The target is a DUF1934 domain-containing protein from Fusobacteriota.

Target sequence: MKLRVKTTDSFGENYDKTFEATKEESNVGIKYTYSDEHAKVRIFILKDKIQIIRDGDIRSNKLLKENQKTSFAYKASYMSRNFEIFTKSLTIVDKKISAVYSIFEEDEILNELTLDIIEL

Starting nanobody, numbered sequentially like the target: QVQLQESGGGLVQAGGSLRLSCAASGTTFSRYDFGWYRQAPGKERELVAGILNDGSTTYADSVKSRFTISRDNAKNTVYLQMNSLKPEDTAVYYCAADDAYSPDYDYWGQGTQVTVSS

In silico complex, binder last:
Amino acid sequence: MKLRVKTTDSFGENYDKTFEATKEESNVGIKYTYSDEHAKVRIFILKDKIQIIRDGDIRSNKLLKENQKTSFAYKASYMSRNFEIFTKSLTIVDKKISAVYSIFEEDEILNELTLDIIEL
Amino acid sequence: QVQLQESGGGLVQAGGSLRLSCAASGTTFSRYDFGWYRQAPGKERELVAGILNDGSTTYADSVKSRFTISRDNAKNTVYLQMNSLKPEDTAVYYCAADDAYSPDYDYWGQGTQVTVSS
């Protein structure tokens, strides 16, 4: 199946890509799996949270829970960073996930992003 | 979106030097962390050197004291100075970038071939 992943940020940067993905459903939630040229990505859609795991030369683990500050671990071969995320809104509606969240490092806001994940 | 273009590869004798360049476009260069990676035929891609947006650097043990990574924010370019080259340095060299303010995605160049003859 096809999965569209879009982001925009407060600096005007954007990302909009469509992937061939696999979808797995269970009693705990939905899992999407796709690969880009450089990493395997797993997106877990759970009752009240979304977890996005990127696994490649650059690895990350991002947790989004509405109205909560959560961790965002980021690791490249040459360094690791620990960010925090505050998710302002998280909407899971048939075939579309939308989130608005901010990224922090050491209590300093770095960016605000809009994320859309769309089954096509 | 960031676009990266490597240059400066080629054939060089052991003990020689090369300087690789990675030109970045379509981005605010000073925000990004950069890395040089290499991949020899039949081997996994490995980190060579990295440079953070604050200028901090790191190196693989195999290239320490021989290679120097640097960045020129005015020219939107990252460099890898490679000295005292050895045949085991033969590989395709890739420039990679990640946004220090939104590290969800990484960007890669197409690579440049470095061949070190004995």

All structures and binding outcomes here come from computer prediction, and none from measurement.

Problem: If we swap R to Y at position 31 in CDR1, does the binder hold onto the target any differently? The incumbent, our best design so far, is the starting nanobody, which has no reliable pose and so no assignable contacts.

Solution: Yes, it is predicted to lose hold. The variant also lacks a reliable pose, so contacts offer no explanation.

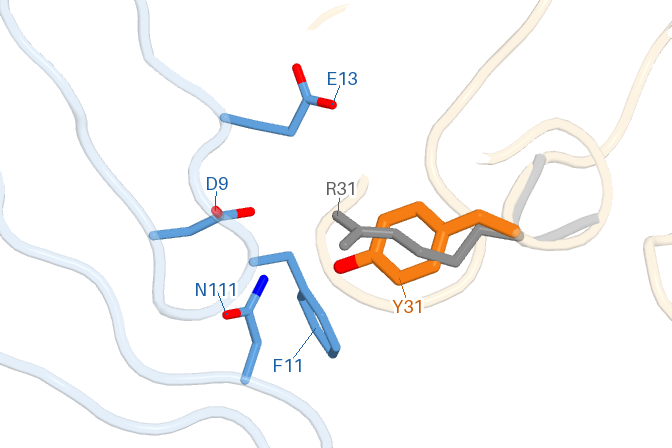
R to Y at position 31 near target D9, F11 and E13, with the old side chain gray, the new one orange and target residues blue. Dashes in these pictures mark polar contacts in a single prediction; the description keeps to bonds found in a majority of the models.

Problem: Does A to I at position 100, a CDR3 site with no known contacts, make the binder bind more tightly or more loosely?

Solution: Neither; it is predicted to bind about as well. The larger hydrophobic side chain leaves the pose unresolved.

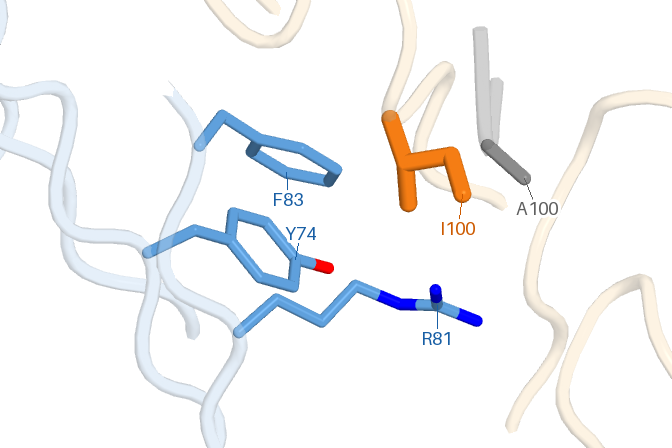
A to I at position 100 near target Y74, R81 and F83.

Problem: A variant combines T to I at position 28, R to K at 31 and F to I at 34, all in CDR1, with A to W at 100 in CDR3. The old contacts are unknown. Does it enhance binding?

Solution: No, it reduces predicted binding. No dependable pose emerges, and no single mutation can be blamed.

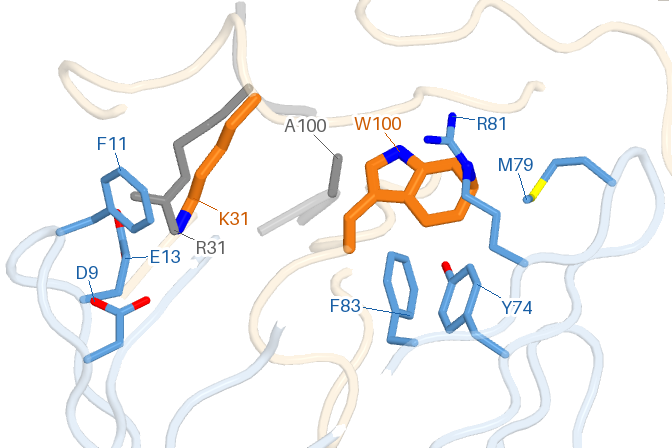
A to W at position 100 and R to K at 31, with target F11, E13, Y74 and F83.

Problem: Would D to V at position 104 in CDR3, whose partners are undefined, tighten or loosen the grip?

Solution: Neither, the prediction suggests. Trading this acid for a hydrophobic group does not settle the pose.

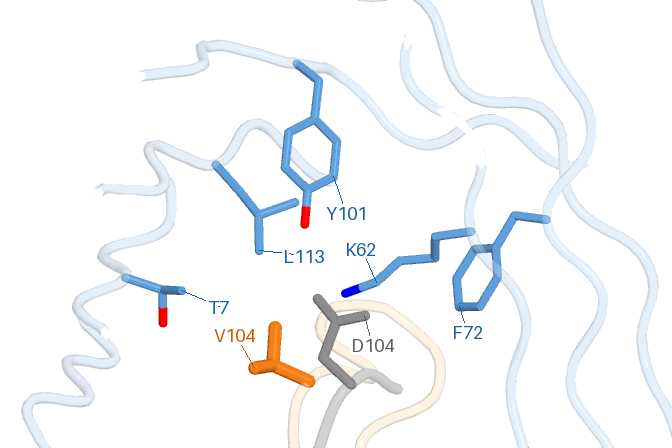
D to V at position 104 near target K62, F72 and Y101.

Problem: Does binding get worse or better with F to Y at position 34, a CDR1 residue without established contacts?

Solution: Most likely neither, as modelled. The added hydroxyl makes no evident difference, and the pose stays uncertain.

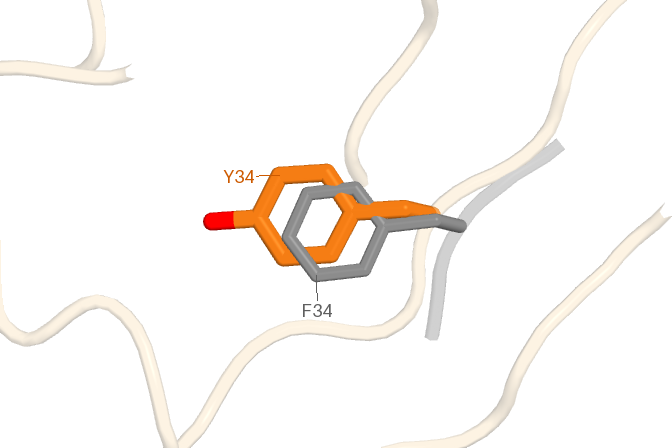
F to Y at position 34, with no target residue close enough to draw.

Problem: If we swap G to S at position 50 in CDR2, plus S to R at 102, Y to K at 105 and D to E at 106 in CDR3, does the hold change? The old residues have no assignable partners.

Solution: Not really; the predicted hold is much as before, although a pose appears. Binder S50 rests on target Y78, and R102 lies against target F11 while forming salt bridges with D9 and E13. Binder K105 grazes the target around Y15, and E106 pairs with target R54 and touches I58. These plausible charge pairings bring no net gain.

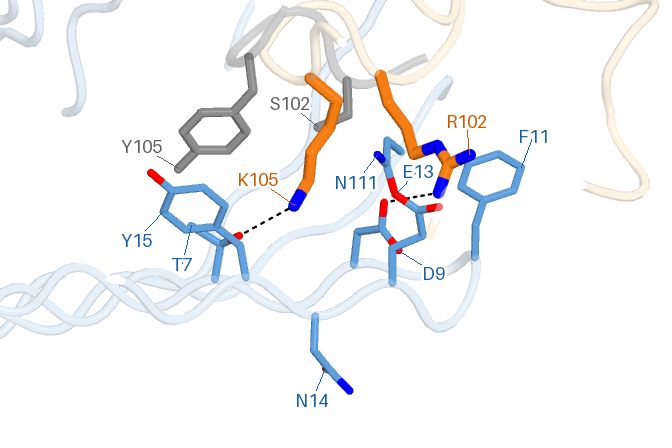
S to R at position 102 and Y to K at 105, with target D9, F11, E13 and Y15.

Problem: Take G to V at position 26 and R to P at 31 in CDR1, with Y to R at 101 and D to N at 104 in CDR3, all without known contacts. Is binding tighter or looser?

Solution: Neither; computed binding is about equal. Binder R101 lies against target F11 and L110, and N104 hydrogen-bonds to target K62 and Y101. The CDR1 replacements make no lasting contact. Gains and losses could be cancelling, so the starting design remains the incumbent.

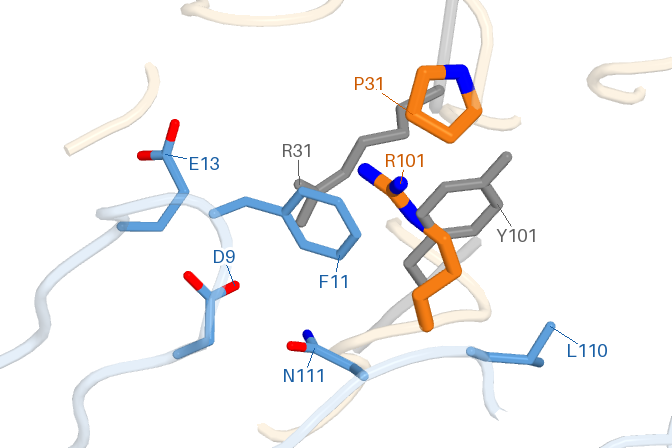
Y to R at position 101 and R to P at 31, with target F11, E13 and L110.

Problem: Does binding improve with R to G at position 31 and F to R at 34 in CDR1, plus L to D at 52 and T to S at 58 in CDR2? Their original contacts are unknown.

Solution: No, predicted binding falls. Without a trustworthy pose, the cause remains open.

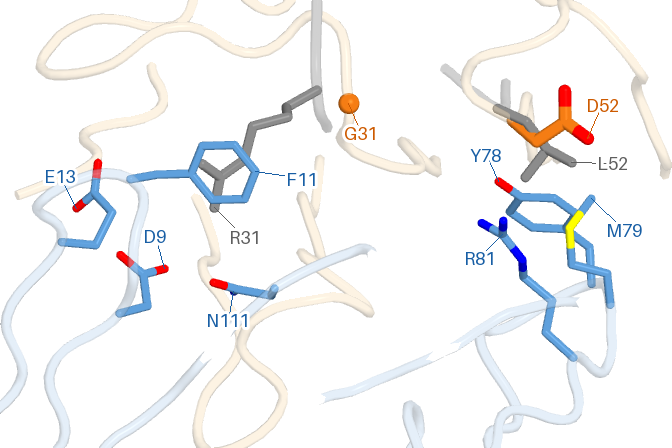
L to D at position 52 and R to G at 31, with target F11, Y78, M79 and R81.

Problem: Would D to N at position 33 in CDR1, whose partners are also undefined, tighten or loosen the grip?

Solution: Tighten it, by prediction, and this variant becomes the incumbent. A pose emerges with binder N33 against target Y78. A neutral amide probably costs less to bury beside an aromatic ring than a charged carboxylate does.

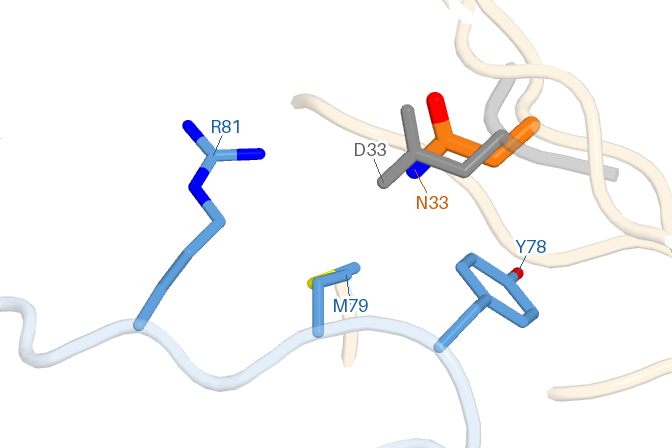
D to N at position 33 near target Y78, M79 and R81.

Problem: Binder D106 in CDR3 forms a salt bridge with target R54 and rests on I58. Does binding get worse or better with D to Q at position 106?

Solution: Most likely neither, as modelled. Q106 keeps the I58 contact but gives up the salt bridge. Binder T28, D104 and Y107 also lose contacts with target E13, F72 and Y15, respectively. The salt bridge appears dispensable here, but the mutation is not retained.

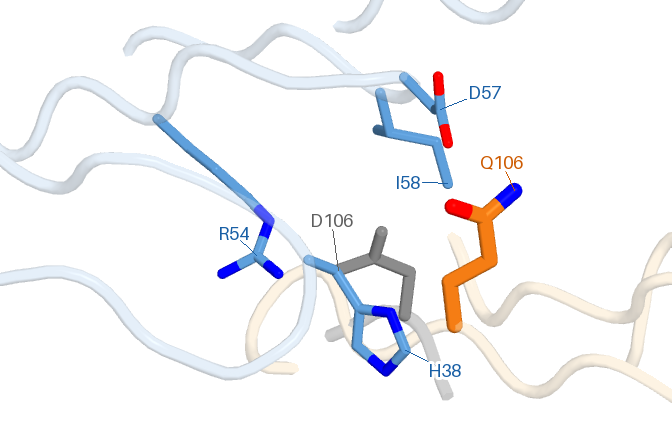
D to Q at position 106 near target H38, R54, D57 and I58.

Problem: Binder A100 in CDR3 just brushes target R81. If we swap A to W at position 100, does the binder hold on any differently?

Solution: Yes, it is expected to lose hold, and the pose becomes unreliable. Tryptophan may be too bulky here. That fits the earlier losing combination containing it, while the smaller isoleucine was neutral in the starting design.

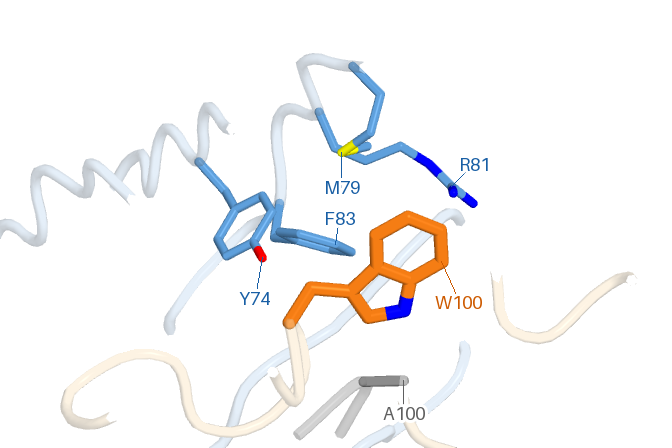
A to W at position 100 near target Y74, M79, R81 and F83.

Problem: Binder D104 in CDR3 touches target K62 and F72, with a salt bridge to K62 and a hydrogen bond to target Y101. Does D to N at position 104 alone give tighter or looser binding?

Solution: Tighter, the prediction says, making this the incumbent. The pose shifts, and N104 lies against target Y15. Binder A100 now meets target Y74 and F83, and binder Y101 reaches target I103. Binder T28 and R31 lose their bonds to target E13 and D9, but binder D99 escapes the like charge of D9.

The gain plausibly comes from CDR3 settling onto hydrophobic surface. Context seems to matter: in the starting design, valine here was neutral, as was a combination containing asparagine.

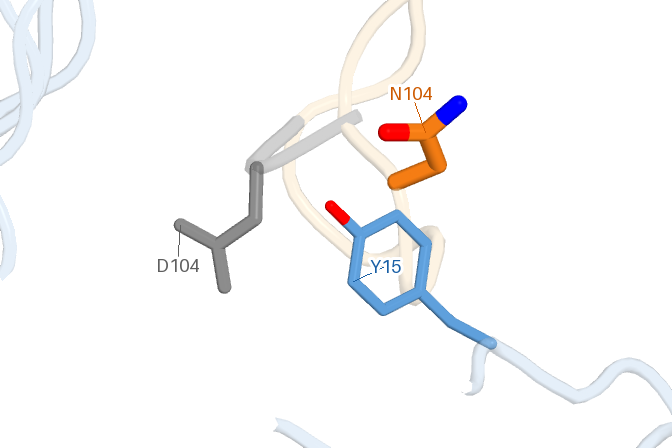
D to N at position 104 beside target Y15, with the old binder laid onto the new pose.

Problem: Consider L to P at position 52 and N to S at 53 in CDR2, with Y to V at 101 and P to T at 103 in CDR3. Binder L52 rests on target Y78, and N53 has no stable partner. Binder Y101 contacts target I103, L110 and N111, with a backbone hydrogen bond to N111. Binder P103 touches target T7, D9 and E13. Does this variant enhance binding?

Solution: Yes, it greatly enhances predicted binding and becomes the incumbent. P52 covers target Y78 and M79, while S53 stays unengaged. V101 fits against target F83, I103 and L110 and keeps the backbone bond. T103 meets target T7 and Y15.

Binder N33 gains a hydrogen bond to target Y74, and binder T58 one to the backbone of target Y78. Some contacts go, including binder N104 with target Y15, and binder D99 again approaches target D9. Compact side chains may seat both loops more closely, but no mutation can be credited individually.

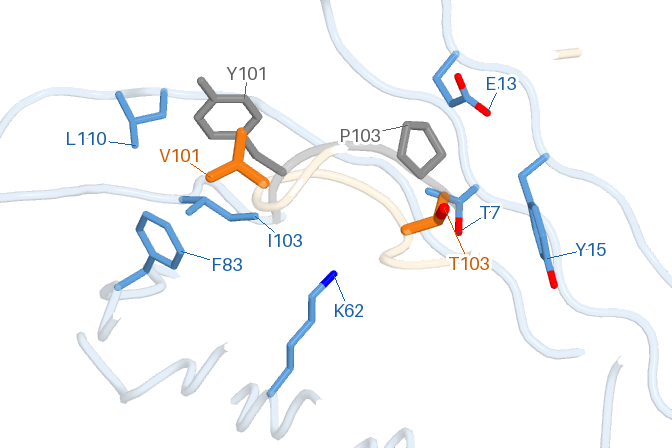
Y to V at position 101 and P to T at 103, with target T7, Y15, F83, I103 and L110.

Problem: Binder T28 in CDR1 grazes target F11, and D54 in CDR2 forms a salt bridge with target R81. In CDR3, S102 hydrogen-bonds to target D9 and, through backbone, K62, while Y107 bonds to target E13. Would T to S at position 28, D to H at 54, S to N at 102 and Y to N at 107 together tighten or loosen the grip?

Solution: Loosen it greatly, by prediction, leaving no credible pose. Disturbing several polar anchors at once is a likely cause, though their shares cannot be separated.

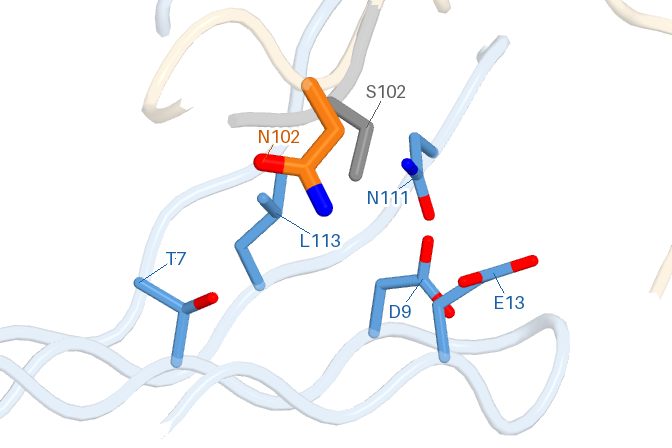
S to N at position 102 near target T7, D9, E13 and N111.

Problem: Binder G50 in CDR2 makes only glancing contact with target Y78. Does binding get worse or better with G to Y at position 50?

Solution: Much worse, as modelled. Y50 reaches target M79, and the pose shifts. Binder N33 and P52 leave target Y78, and N33 loses its bond to target Y74, while binder T103 picks up target T8, D9 and E13. The ring probably crowds the space that Y78 needs; the small serine was tolerated in an earlier combination.

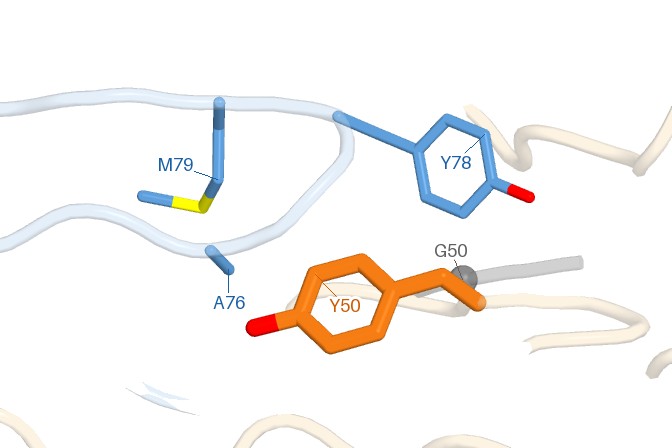
G to Y at position 50 near target A76, Y78 and M79.

Problem: Binder N104 in CDR3 now nestles against target S60, hydrogen-bonding to it and, through backbone, to R54. If we swap N to H at position 104, does the hold change?

Solution: Yes, the predicted hold weakens sharply. H104 lies against target Y15 instead. Binder V101 and T103 gain contacts, but binder N33 and T58 lose their bonds to target Y74 and Y78. The larger ring probably cannot reproduce the amide's fit at S60.

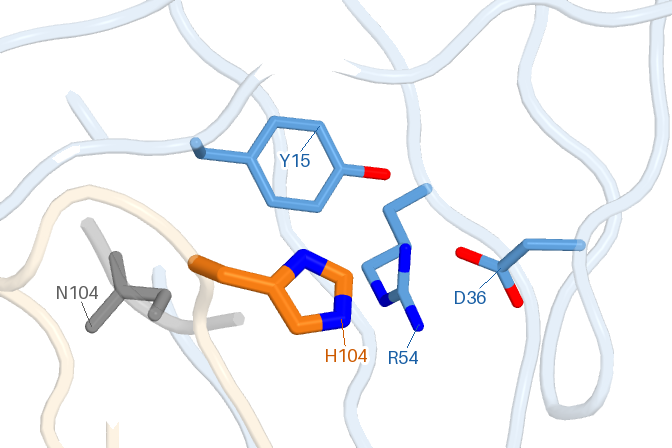
N to H at position 104 near target Y15, D36 and R54, with the old binder laid onto the new pose.

Problem: Binder Y105 in CDR3 lies against target Y15, D36 and H38 and hydrogen-bonds to E37. Does Y to F at position 105 give tighter or looser binding?

Solution: Far looser, according to the prediction. F105 keeps only target Y15. Binder N33, N104 and D106 lose contacts with target Y74, S60 and H38, respectively, while binder Y37 and N104 gain target D57 and K62. The hydroxyl probably anchors the loop at E37 in this pose, although a combination with lysine here was neutral in the starting design.

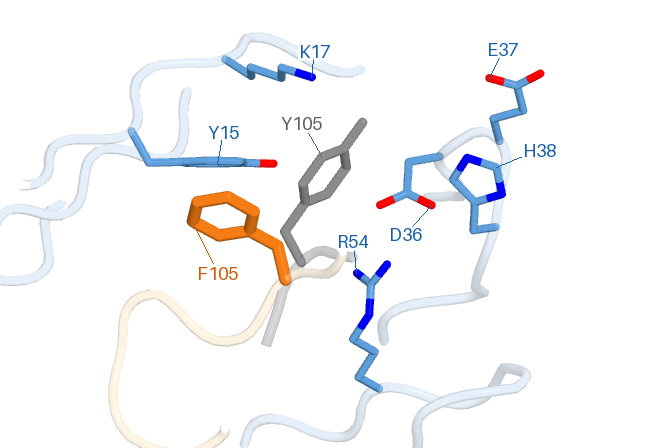
Y to F at position 105 near target Y15, D36, E37 and H38.

The best design carries N33, P52, S53, V101, T103 and N104. It has a confidently modelled interface and is predicted to bind far better than the start.

Final sequence: QVQLQESGGGLVQAGGSLRLSCAASGTTFSRYNFGWYRQAPGKERELVAGIPSDGSTTYADSVKSRFTISRDNAKNTVYLQMNSLKPEDTAVYYCAADDAVSTNYDYWGQGTQVTVSS

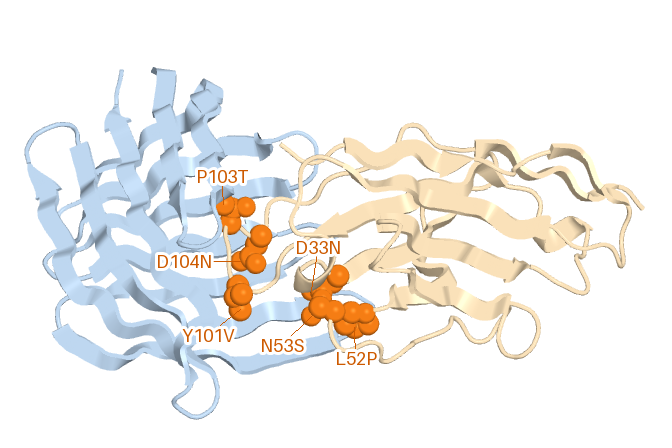
The final complex, with the target pale blue, the binder pale orange and the mutated side chains as orange spheres.

The predictions favor a binder that surrounds target Y74, Y78 and M79 with compact residues: neutral N33, P52, T58 and room left at position 50, supported by D98 and framework L47. For the hydrophobic patch of target F83, I103 and L110, they favor the modest side chains of binder A100 and V101.

Along the rest of CDR3, they favor well-placed polar groups: binder S102 at target D9, T103 by target T7 and Y15, N104 at target S60, the Y105 hydroxyl at target E37, and Y107 at target E13. Binder R45, D54 and D106 pair with target D57, R81 and R54, though the last charge seemed optional when tested. Several of these residues were changed only in groups, or never, so their individual worth is uncertain.

The predictions argue against an acid at binder position 33, aspartate at 104 once N33 is present, bulky rings at 50, 100 or 104, and removing the hydroxyl at 105.